# Fitting a nanobody to B9 domain-containing protein 1

The site on B9 domain-containing protein 1 posed a problem of mixed chemistry. Its strands and loops interleaved aromatic and aliphatic side chains with polar groups, so a binder had to cover greasy surface without stranding a hydrogen-bond donor or acceptor. Every structure and binding effect described here was predicted by computation, and none was measured.

Target sequence: MAAASPSVFLLMVNGQVESAQFPEYDDLYCKYCFVYGQDWAPTAGLEEGISQIASKSQDVRQALVWNFPIDVTFKSTNPYGWPQIVLSVYGPDVFGNDVVRGYGAVHVPFSPGRHKRTIPMFVPESTSTLQKFTRP

Starting nanobody, 116 residues: QVQLVESGGGLVQPGGRLRLSCAASGFILGPDSMQWYRQSPGTERELVAAILIYVGMTDYGDSVKGRFTISRDNAKTTVYLEMNSLKPEDTATYYCSATDGDTQYWGRGTQVTVSS

Predicted structure:
Amino acid sequence: MAAASPSVFLLMVNGQVESAQFPEYDDLYCKYCFVYGQDWAPTAGLEEGISQIASKSQDVRQALVWNFPIDVTFKSTNPYGWPQIVLSVYGPDVFGNDVVRGYGAVHVPFSPGRHKRTIPMFVPESTSTLQKFTRP
Amino acid sequence: QVQLVESGGGLVQPGGRLRLSCAASGFILGPDSMQWYRQSPGTERELVAAILIYVGMTDYGDSVKGRFTISRDNAKTTVYLEMNSLKPEDTATYYCSATDGDTQYWGRGTQVTVSS
């Protein structure tokens, strides 16, 4: 007689943050982290990481290539709160300080298998350059 | 099946306000982001506002920045576009869009007309 097993989901995430296109910026790095519901827990790997700084290629694509790995495993007893990958991209401003250049997010794919995602990146509104020059 | 239903469009005088709504259904995990686009006859669609549904980050087109606000409800199934200080050049069909992975879904659109 087979008894009903407790439901335990293991979600294994193996991949990379491959590349990005930011036409106005160079020398960028990417940070990833995961957001997930309270019933989810990491069991292996790293749930956050920071890439190396990339410079635009000299070819016509001018892509910022990181190929930065993500390897993490989560467990949960239910699918509510499914993990989402949150990406943030940083680079220097004119004073050499690191500022955010983009944020993006995507759920870990629900179906198993190999997936490739192009994630739109959004930026917070920044103080205009005119405001800095016109302050008394 | 994925469904995006816009509402709240209409006719309004310059300087007026409107609130658009877009109800999203049919997503397994919910959409990653949602956007409002607009299009006038003879022009390309332009991005008006965007929101990352779960983290809450927003972005706006330059022509609406400071006048329009995108937001979401607590259940993250509906997004809103609060349009203030409306101008005749805001006249367009407004489309709701949602991104789930690398697939983009579109609503049918709602007409906004700003005229005396």
């Amino acid at each position: 007689m087979a008894a009903a097993s407790p439901s335990v989901f293991l979600l294994m995430v193996n991949g990379q943050v491959e590349s990005a296109q930011f036409p106005e910026y160079d020398d960028l790095y990417c940070k990833y982290c995961f957001v997930y519901g309270q019933d989810w827990a990491p069991t292996a790997g790293l749930e956050e990481g920071i890439s190396q700084i990339a410079s635009k290629s000299q070819d016509v694509r001018q892509a910022l290539v990181w190929n930065f790995p993500i390897d993490v495993t989560f467990k949960s007893t239910n699918p509510y709160g499914w993990p989402q990958i949150v990406l943030s991209v940083y680079g220097p401003d004119v004073f050499g300080n690191d500022v955010v250049r983009g944020y993006g997010a995507v759920h870990v794919p629900f179906s198993p298998g190999r997936h490739k995602r192009t994630i739109p990146m959004f930026v917070p509104e920044s103080t205009s350059t005119l405001q800095k020059f016109t302050r008394p | 099946q994925v469904q995006l239903v816009e509402s709240g469009g209409g006719l309004v005088q310059p300087g007026g306000r409107l609130r658009l709504s877009c109800a999203a259904s049919g997503f397994i995990l919910g959409p990653d982001s949602m956007q409002w686009y607009r299009q006038s006859p003879g022009t390309e669609r332009e991005l008006v506002a965007a929101i990352l549904i779960y983290v809450g980050m927003t972005d706006y087109g330059d022509s609406v920045k400071g006048r329009f606000t995108i937001s979401r409800d607590n259940a993250k199934t509906t997004v809103y576009l609060e349009m203030n200080s409306l101008k005749p050049e805001d006249t367009a069909t407004y489309y709701c869009s949602a991104t789930d992975g690398d697939t983009q879904y579109w609503g049918r659109g709602t007409q906004v007309t700003v005229s005396s």

Numbering ran sequentially along each chain, without an antibody numbering scheme. Each step made one or more swaps in the reference, meaning the best design up to that point. Swaps always refer to the binder, whose three recognition loops are CDR1, CDR2 and CDR3.

## 1. p.Gly101Val

Applied to the starting design, p.Gly101Val was predicted to disfavor binding. The CDR3 glycine had only grazed target Val106 and Arg117, and the valine variant could not be placed reliably on the target. Glycine permits backbone angles that branched valine resists, so the cost may have lain in loop shape.

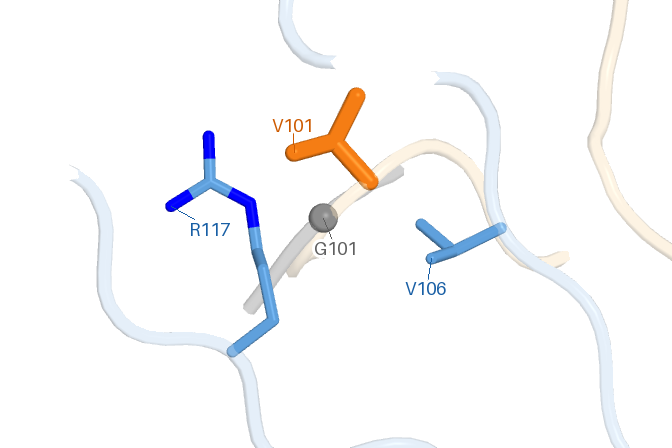
The p.Gly101Val swap near target Val106 and Arg117, with the old side chain gray, the new one orange and target residues blue. Throughout, dashed lines are the polar contacts of just the one model drawn; the description keeps to bonds found in a majority of the models.

## 2. p.Asp32Tyr

The swap p.Asp32Tyr underperformed the reference in predicted binding. In CDR1, Asp32 had rested against target Val106 and hydrogen-bonded to both the backbone and side chain of His107. With tyrosine, no trustworthy arrangement emerged. A large ring was plausibly a poor substitute for a short polar group so close to a target strand.

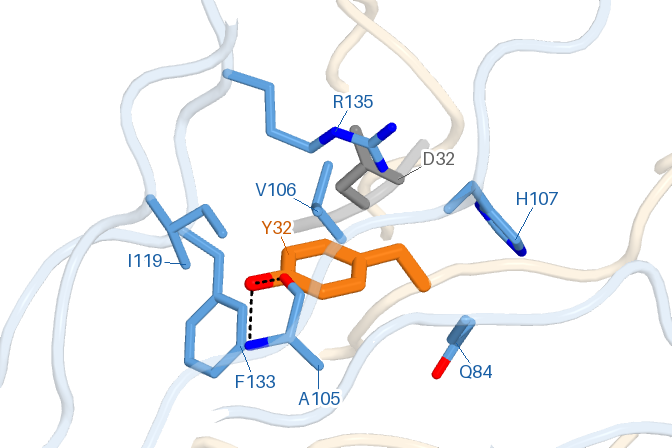
The p.Asp32Tyr swap with target Gln84, Ala105, Val106 and His107.

## 3. p.Leu29Asp, p.Asp32Gly and p.Asp102Asn

With p.Leu29Asp, p.Asp32Gly and p.Asp102Asn installed, the nanobody was expected to be an inferior binder. Leu29 in CDR1 had nestled against target Trp82, His107 and Phe110, while Asp102 in CDR3 had brushed Lys116 and Arg117. The variant's position was uncertain. It put charge where leucine had met aromatic rings, removed the side chain at 32 and neutralized an acid near basic residues, any of which could have hurt.

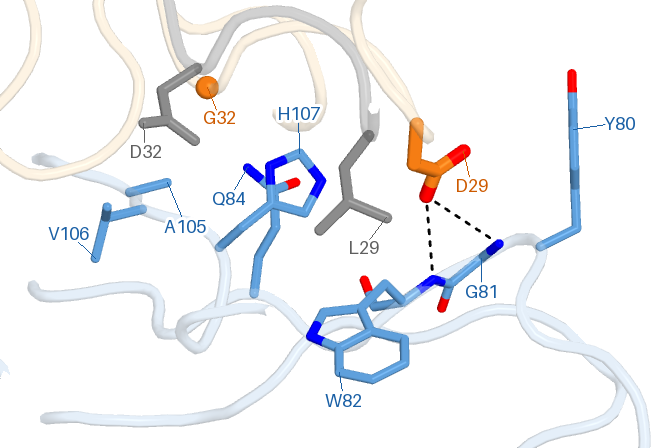
The p.Leu29Asp and p.Asp32Gly swaps with target Trp82, Gln84, Val106 and His107.

## 4. p.Asp32Ser

Applied to the reference, p.Asp32Ser favored binding in the prediction. Serine kept aspartate's hydrogen bond to the target His107 backbone, but traded the His107 side chain and Val106 for a hydrogen bond to Gln84 and contact with Ala105.

The whole binder shifted. Its Gln35 and Leu47 reached target Phe122 and its Asp100 reached Val106, while its Met57 left Pro124. A smaller, uncharged hydrogen-bonding group apparently let the surfaces settle together more favorably. This design became the reference.

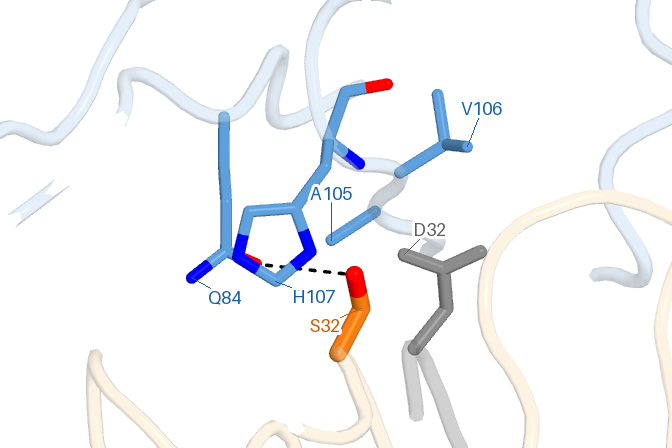
The p.Asp32Ser swap with target Gln84, Ala105, Val106 and His107.

## 5. p.Ser32Asn

Against the new reference, p.Ser32Asn fell short in modelled binding. Serine's links to target Gln84, Ala105 and His107 gave way to an unresolved arrangement. Asparagine is also neutral and polar, but is about as large as aspartate, which suggested that size mattered here and that removing the charge was not enough.

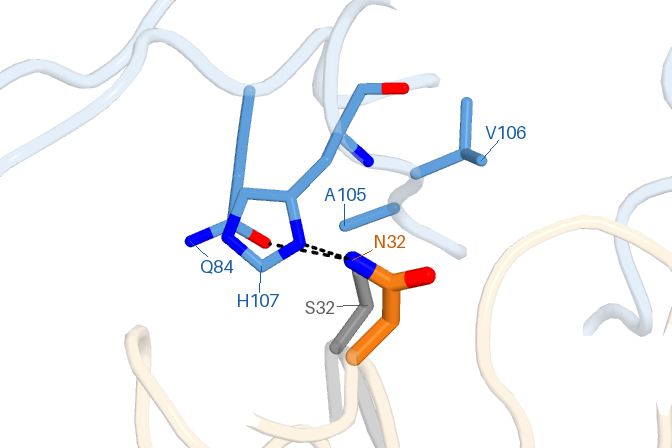
The p.Ser32Asn swap with target Gln84, Ala105, Val106 and His107.

## 6. p.Leu29Ser

Carrying p.Leu29Ser, the nanobody was predicted to be a far inferior binder. Leucine had lain against target Trp82, His107 and Phe110, with its backbone hydrogen-bonded to His107. The serine variant found no dependable placement. Since serine could still offer the same backbone groups, the likely loss was leucine's hydrophobic cover over the rings.

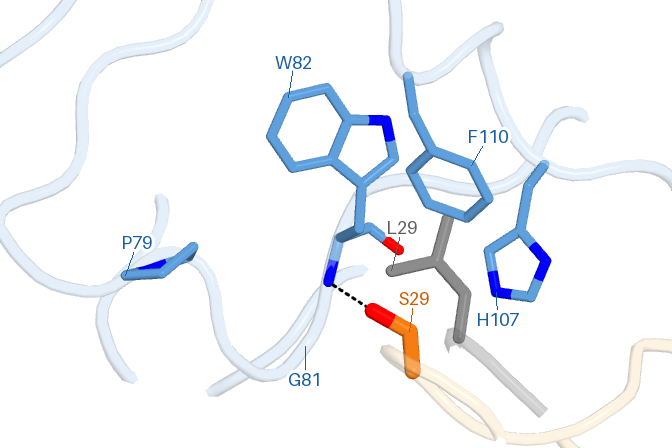
The p.Leu29Ser swap with target Trp82, His107 and Phe110.

## 7. p.Pro31Val

The swap p.Pro31Val was computed to disfavor binding strongly. Pro31 in CDR1 had made only glancing contact with target His107, yet with valine the complex became uncertain. So slight a contact did not explain the result. Proline restricts the backbone and may have held the neighboring Leu29 and Ser32 in position.

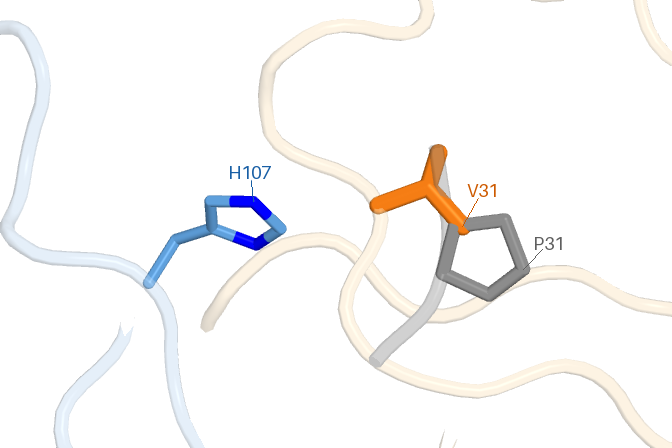
The p.Pro31Val swap beside target His107.

## 8. p.Ile28Thr, p.Thr58Arg and p.Thr99Gly

Together, p.Ile28Thr, p.Thr58Arg and p.Thr99Gly outperformed the reference in predicted binding. Neither position 28 in CDR1 nor 58 in CDR2 had a consistent target contact before or after, and glycine at 99 in CDR3 gave up threonine's contact with target Pro120. Elsewhere, the backbone of binder Asp100 gained a hydrogen bond to target Arg117, while binder Leu47 left Phe122.

Glycine may have freed the adjacent Asp100 to adjust, but no swap was tested alone and the contacts did not clearly explain the gain. All three were carried forward.

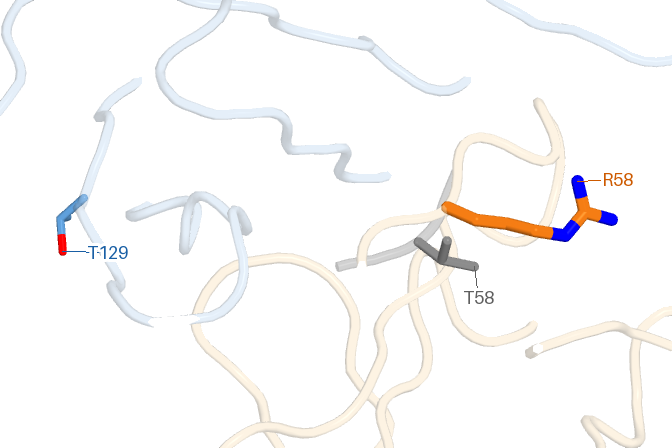
The p.Thr58Arg swap with target Thr129.

## 9. p.Ser32Asn, p.Leu52Asn and p.Asp100Ser

With p.Ser32Asn, p.Leu52Asn and p.Asp100Ser in place, the expected result was a much poorer binder. Ser32 had hydrogen-bonded to target Gln84 and His107, and Leu52 in CDR2 had covered Tyr103 and Gly104. Asp100 had touched Val106 and bonded to His107, at both backbone and side chain, and to Arg117. The variant could not be positioned with confidence. Asn32 had already fared poorly alone, and the other swaps removed a hydrophobic side chain and a carboxylate, so the blame could not be divided.

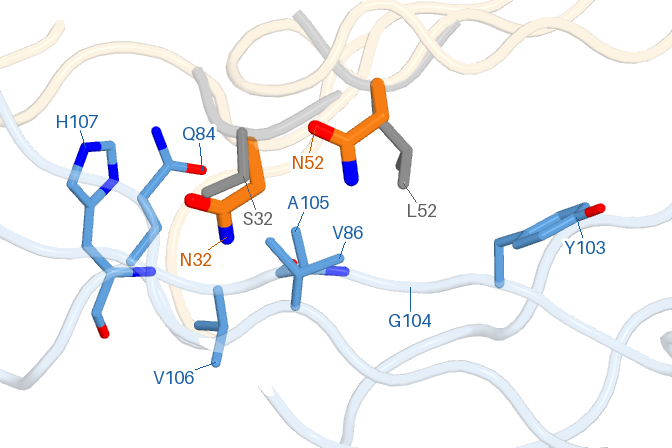
The p.Ser32Asn and p.Leu52Asn swaps, laid onto the earlier design's pose, with target Gln84, Tyr103, Gly104 and His107.

## 10. p.Ser32Ile

Applied to the reference, p.Ser32Ile sharply disfavored predicted binding. Serine had touched target Ala105 and bonded to Gln84 and His107, whereas isoleucine yielded no credible placement. Its side chain is bulkier and cannot hydrogen-bond. Taken with tyrosine, asparagine and aspartate, it pointed to a tight, polar spot.

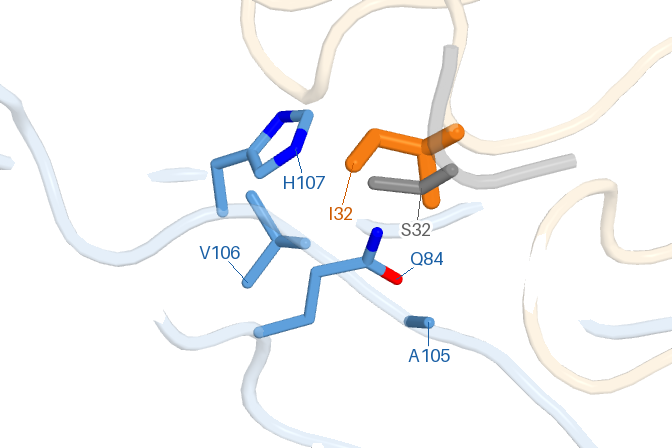
The p.Ser32Ile swap with target Gln84, Ala105, Val106 and His107.

## 11. p.Leu29Phe, p.Ser32Asp and p.Met57Lys

The combination of p.Leu29Phe, p.Ser32Asp and p.Met57Lys trailed the reference by a wide margin in computed binding. Leu29 had fitted against target Trp82, His107 and Phe110, Ser32 had bonded to Gln84 and His107, and Met57 in CDR2 had leaned on Tyr103. The new arrangement was unresolved. Returning to aspartate undid an earlier gain and probably contributed. A rigid ring at 29 or a charge at 57 may have added to the cost, but neither was isolated.

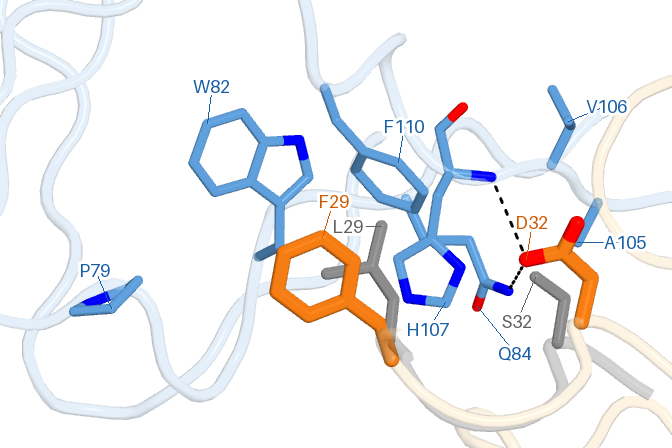
The p.Ser32Asp and p.Leu29Phe swaps with target Trp82, Gln84, His107 and Phe110.

## 12. p.Leu52Ala

With p.Leu52Ala installed, the nanobody was modelled as a far weaker binder. Leucine had lain over target Tyr103 and Gly104, and the alanine variant had no reliable placement. A glycine leaves a strand's surface open for a partner's side chain to fill. Leucine could plausibly reach that space and the adjoining ring, whereas a methyl group could not.

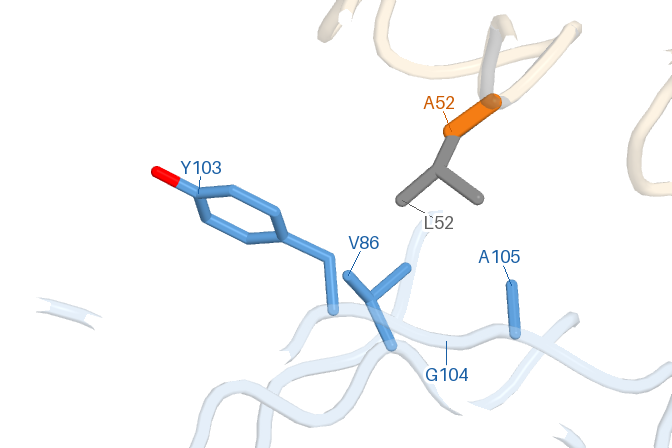
The p.Leu52Ala swap, laid onto the earlier design's pose, with target Val86, Tyr103, Gly104 and Ala105.

## 13. p.Asp59Ser

Made in the reference, p.Asp59Ser was predicted to favor binding. The CDR2 aspartate had pressed against target Val123 and Pro124 without a hydrogen bond, whereas serine formed one to the Val123 backbone. Binder Leu47 regained target Phe122, and binder Asp100 lost Val106. Replacing a charge beside nonpolar residues with a hydroxyl that had a partner probably lowered the cost of shedding water. This design became the reference.

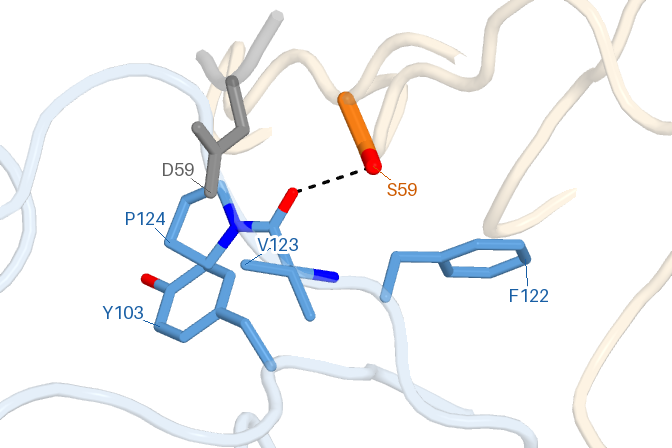
The p.Asp59Ser swap with target Tyr103, Phe122, Val123 and Pro124.

## 14. p.Thr103Glu

The swap p.Thr103Glu roughly matched the reference in predicted binding. At this CDR3 position, threonine and glutamate alike only skimmed target Arg117. The opposite charges formed no salt bridge, perhaps because water competed well at the edge of the interface. Threonine was retained.

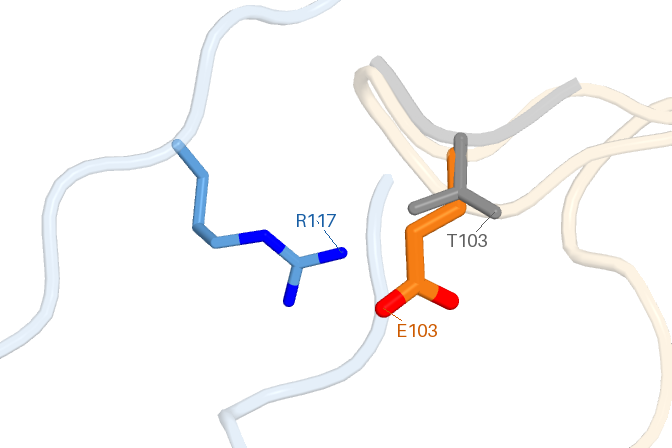
The p.Thr103Glu swap beside target Arg117.

## 15. p.Ala50Gly

With p.Ala50Gly, the nanobody was expected to be an inferior binder. The CDR2 alanine had touched target Phe122, but glycine kept no lasting contact, and binder Leu47 lost the same ring. Binder Asp102 also exchanged its salt bridge with target Arg117 for a hydrogen bond to the Thr118 backbone. Even one methyl group seemed to help seat Phe122, and the swap was not kept.

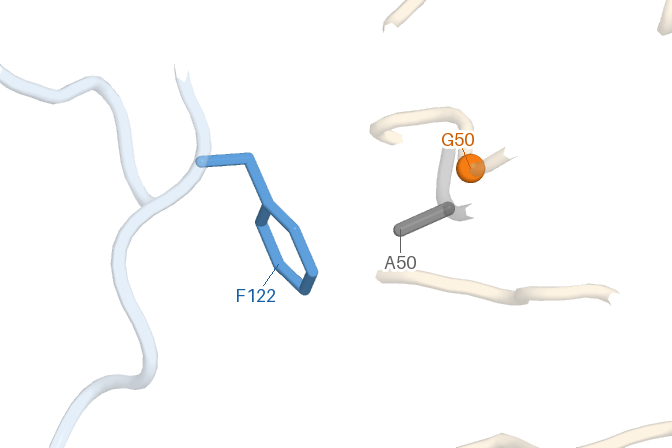
The p.Ala50Gly swap beside target Phe122.

## The resulting design

The best design came from step 13 and carried p.Ile28Thr, p.Asp32Ser, p.Thr58Arg, p.Asp59Ser and p.Thr99Gly. Its predicted binding was far better than that of the start, although the modelled interface earned only moderate confidence.

Final sequence: QVQLVESGGGLVQPGGRLRLSCAASGFTLGPSSMQWYRQSPGTERELVAAILIYVGMRSYGDSVKGRFTISRDNAKTTVYLEMNSLKPEDTATYYCSAGDGDTQYWGRGTQVTVSS

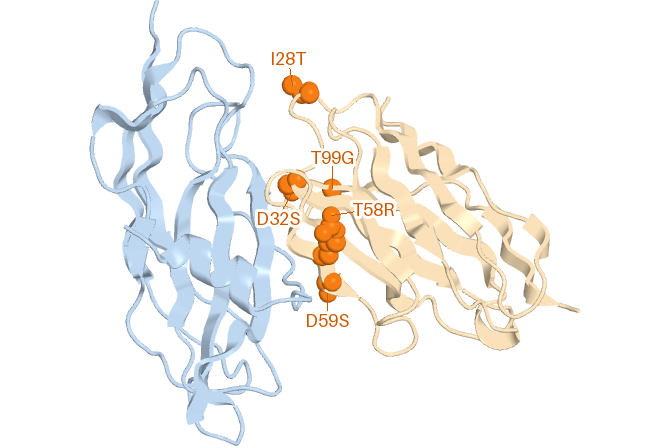
The final complex, with the target pale blue, the binder pale orange and side chains that differ from the start as orange spheres.

## What this target wanted

The predictions favored hydrophobic cover in three places: binder Leu29 against target Trp82, His107 and Phe110; binder Leu52 over Tyr103 and Gly104; and binder Ala50, with Gln35 and Leu47, around Phe122. Shrinking 29, 50 or 52 was unfavorable, as was replacing Pro31 or Gly101 with valine, possibly because of loop shape.

At binder positions 32 and 59, they favored a small, neutral hydroxyl. In the final model, Ser32 bonded to the backbone of target Ala105 and Ser59 to that of Val123. Binder Asp100 engaged target His107 and Arg117, and binder Asp102 formed a salt bridge with Arg117, although neither acid was tested alone. An extra acid at binder position 103 brought no clear benefit.

Overall, the predictions favored keeping the nonpolar contacts filled and offering short hydrogen-bonding side chains to the target's backbone, while avoiding bulk at 32 and aspartate at either 32 or 59.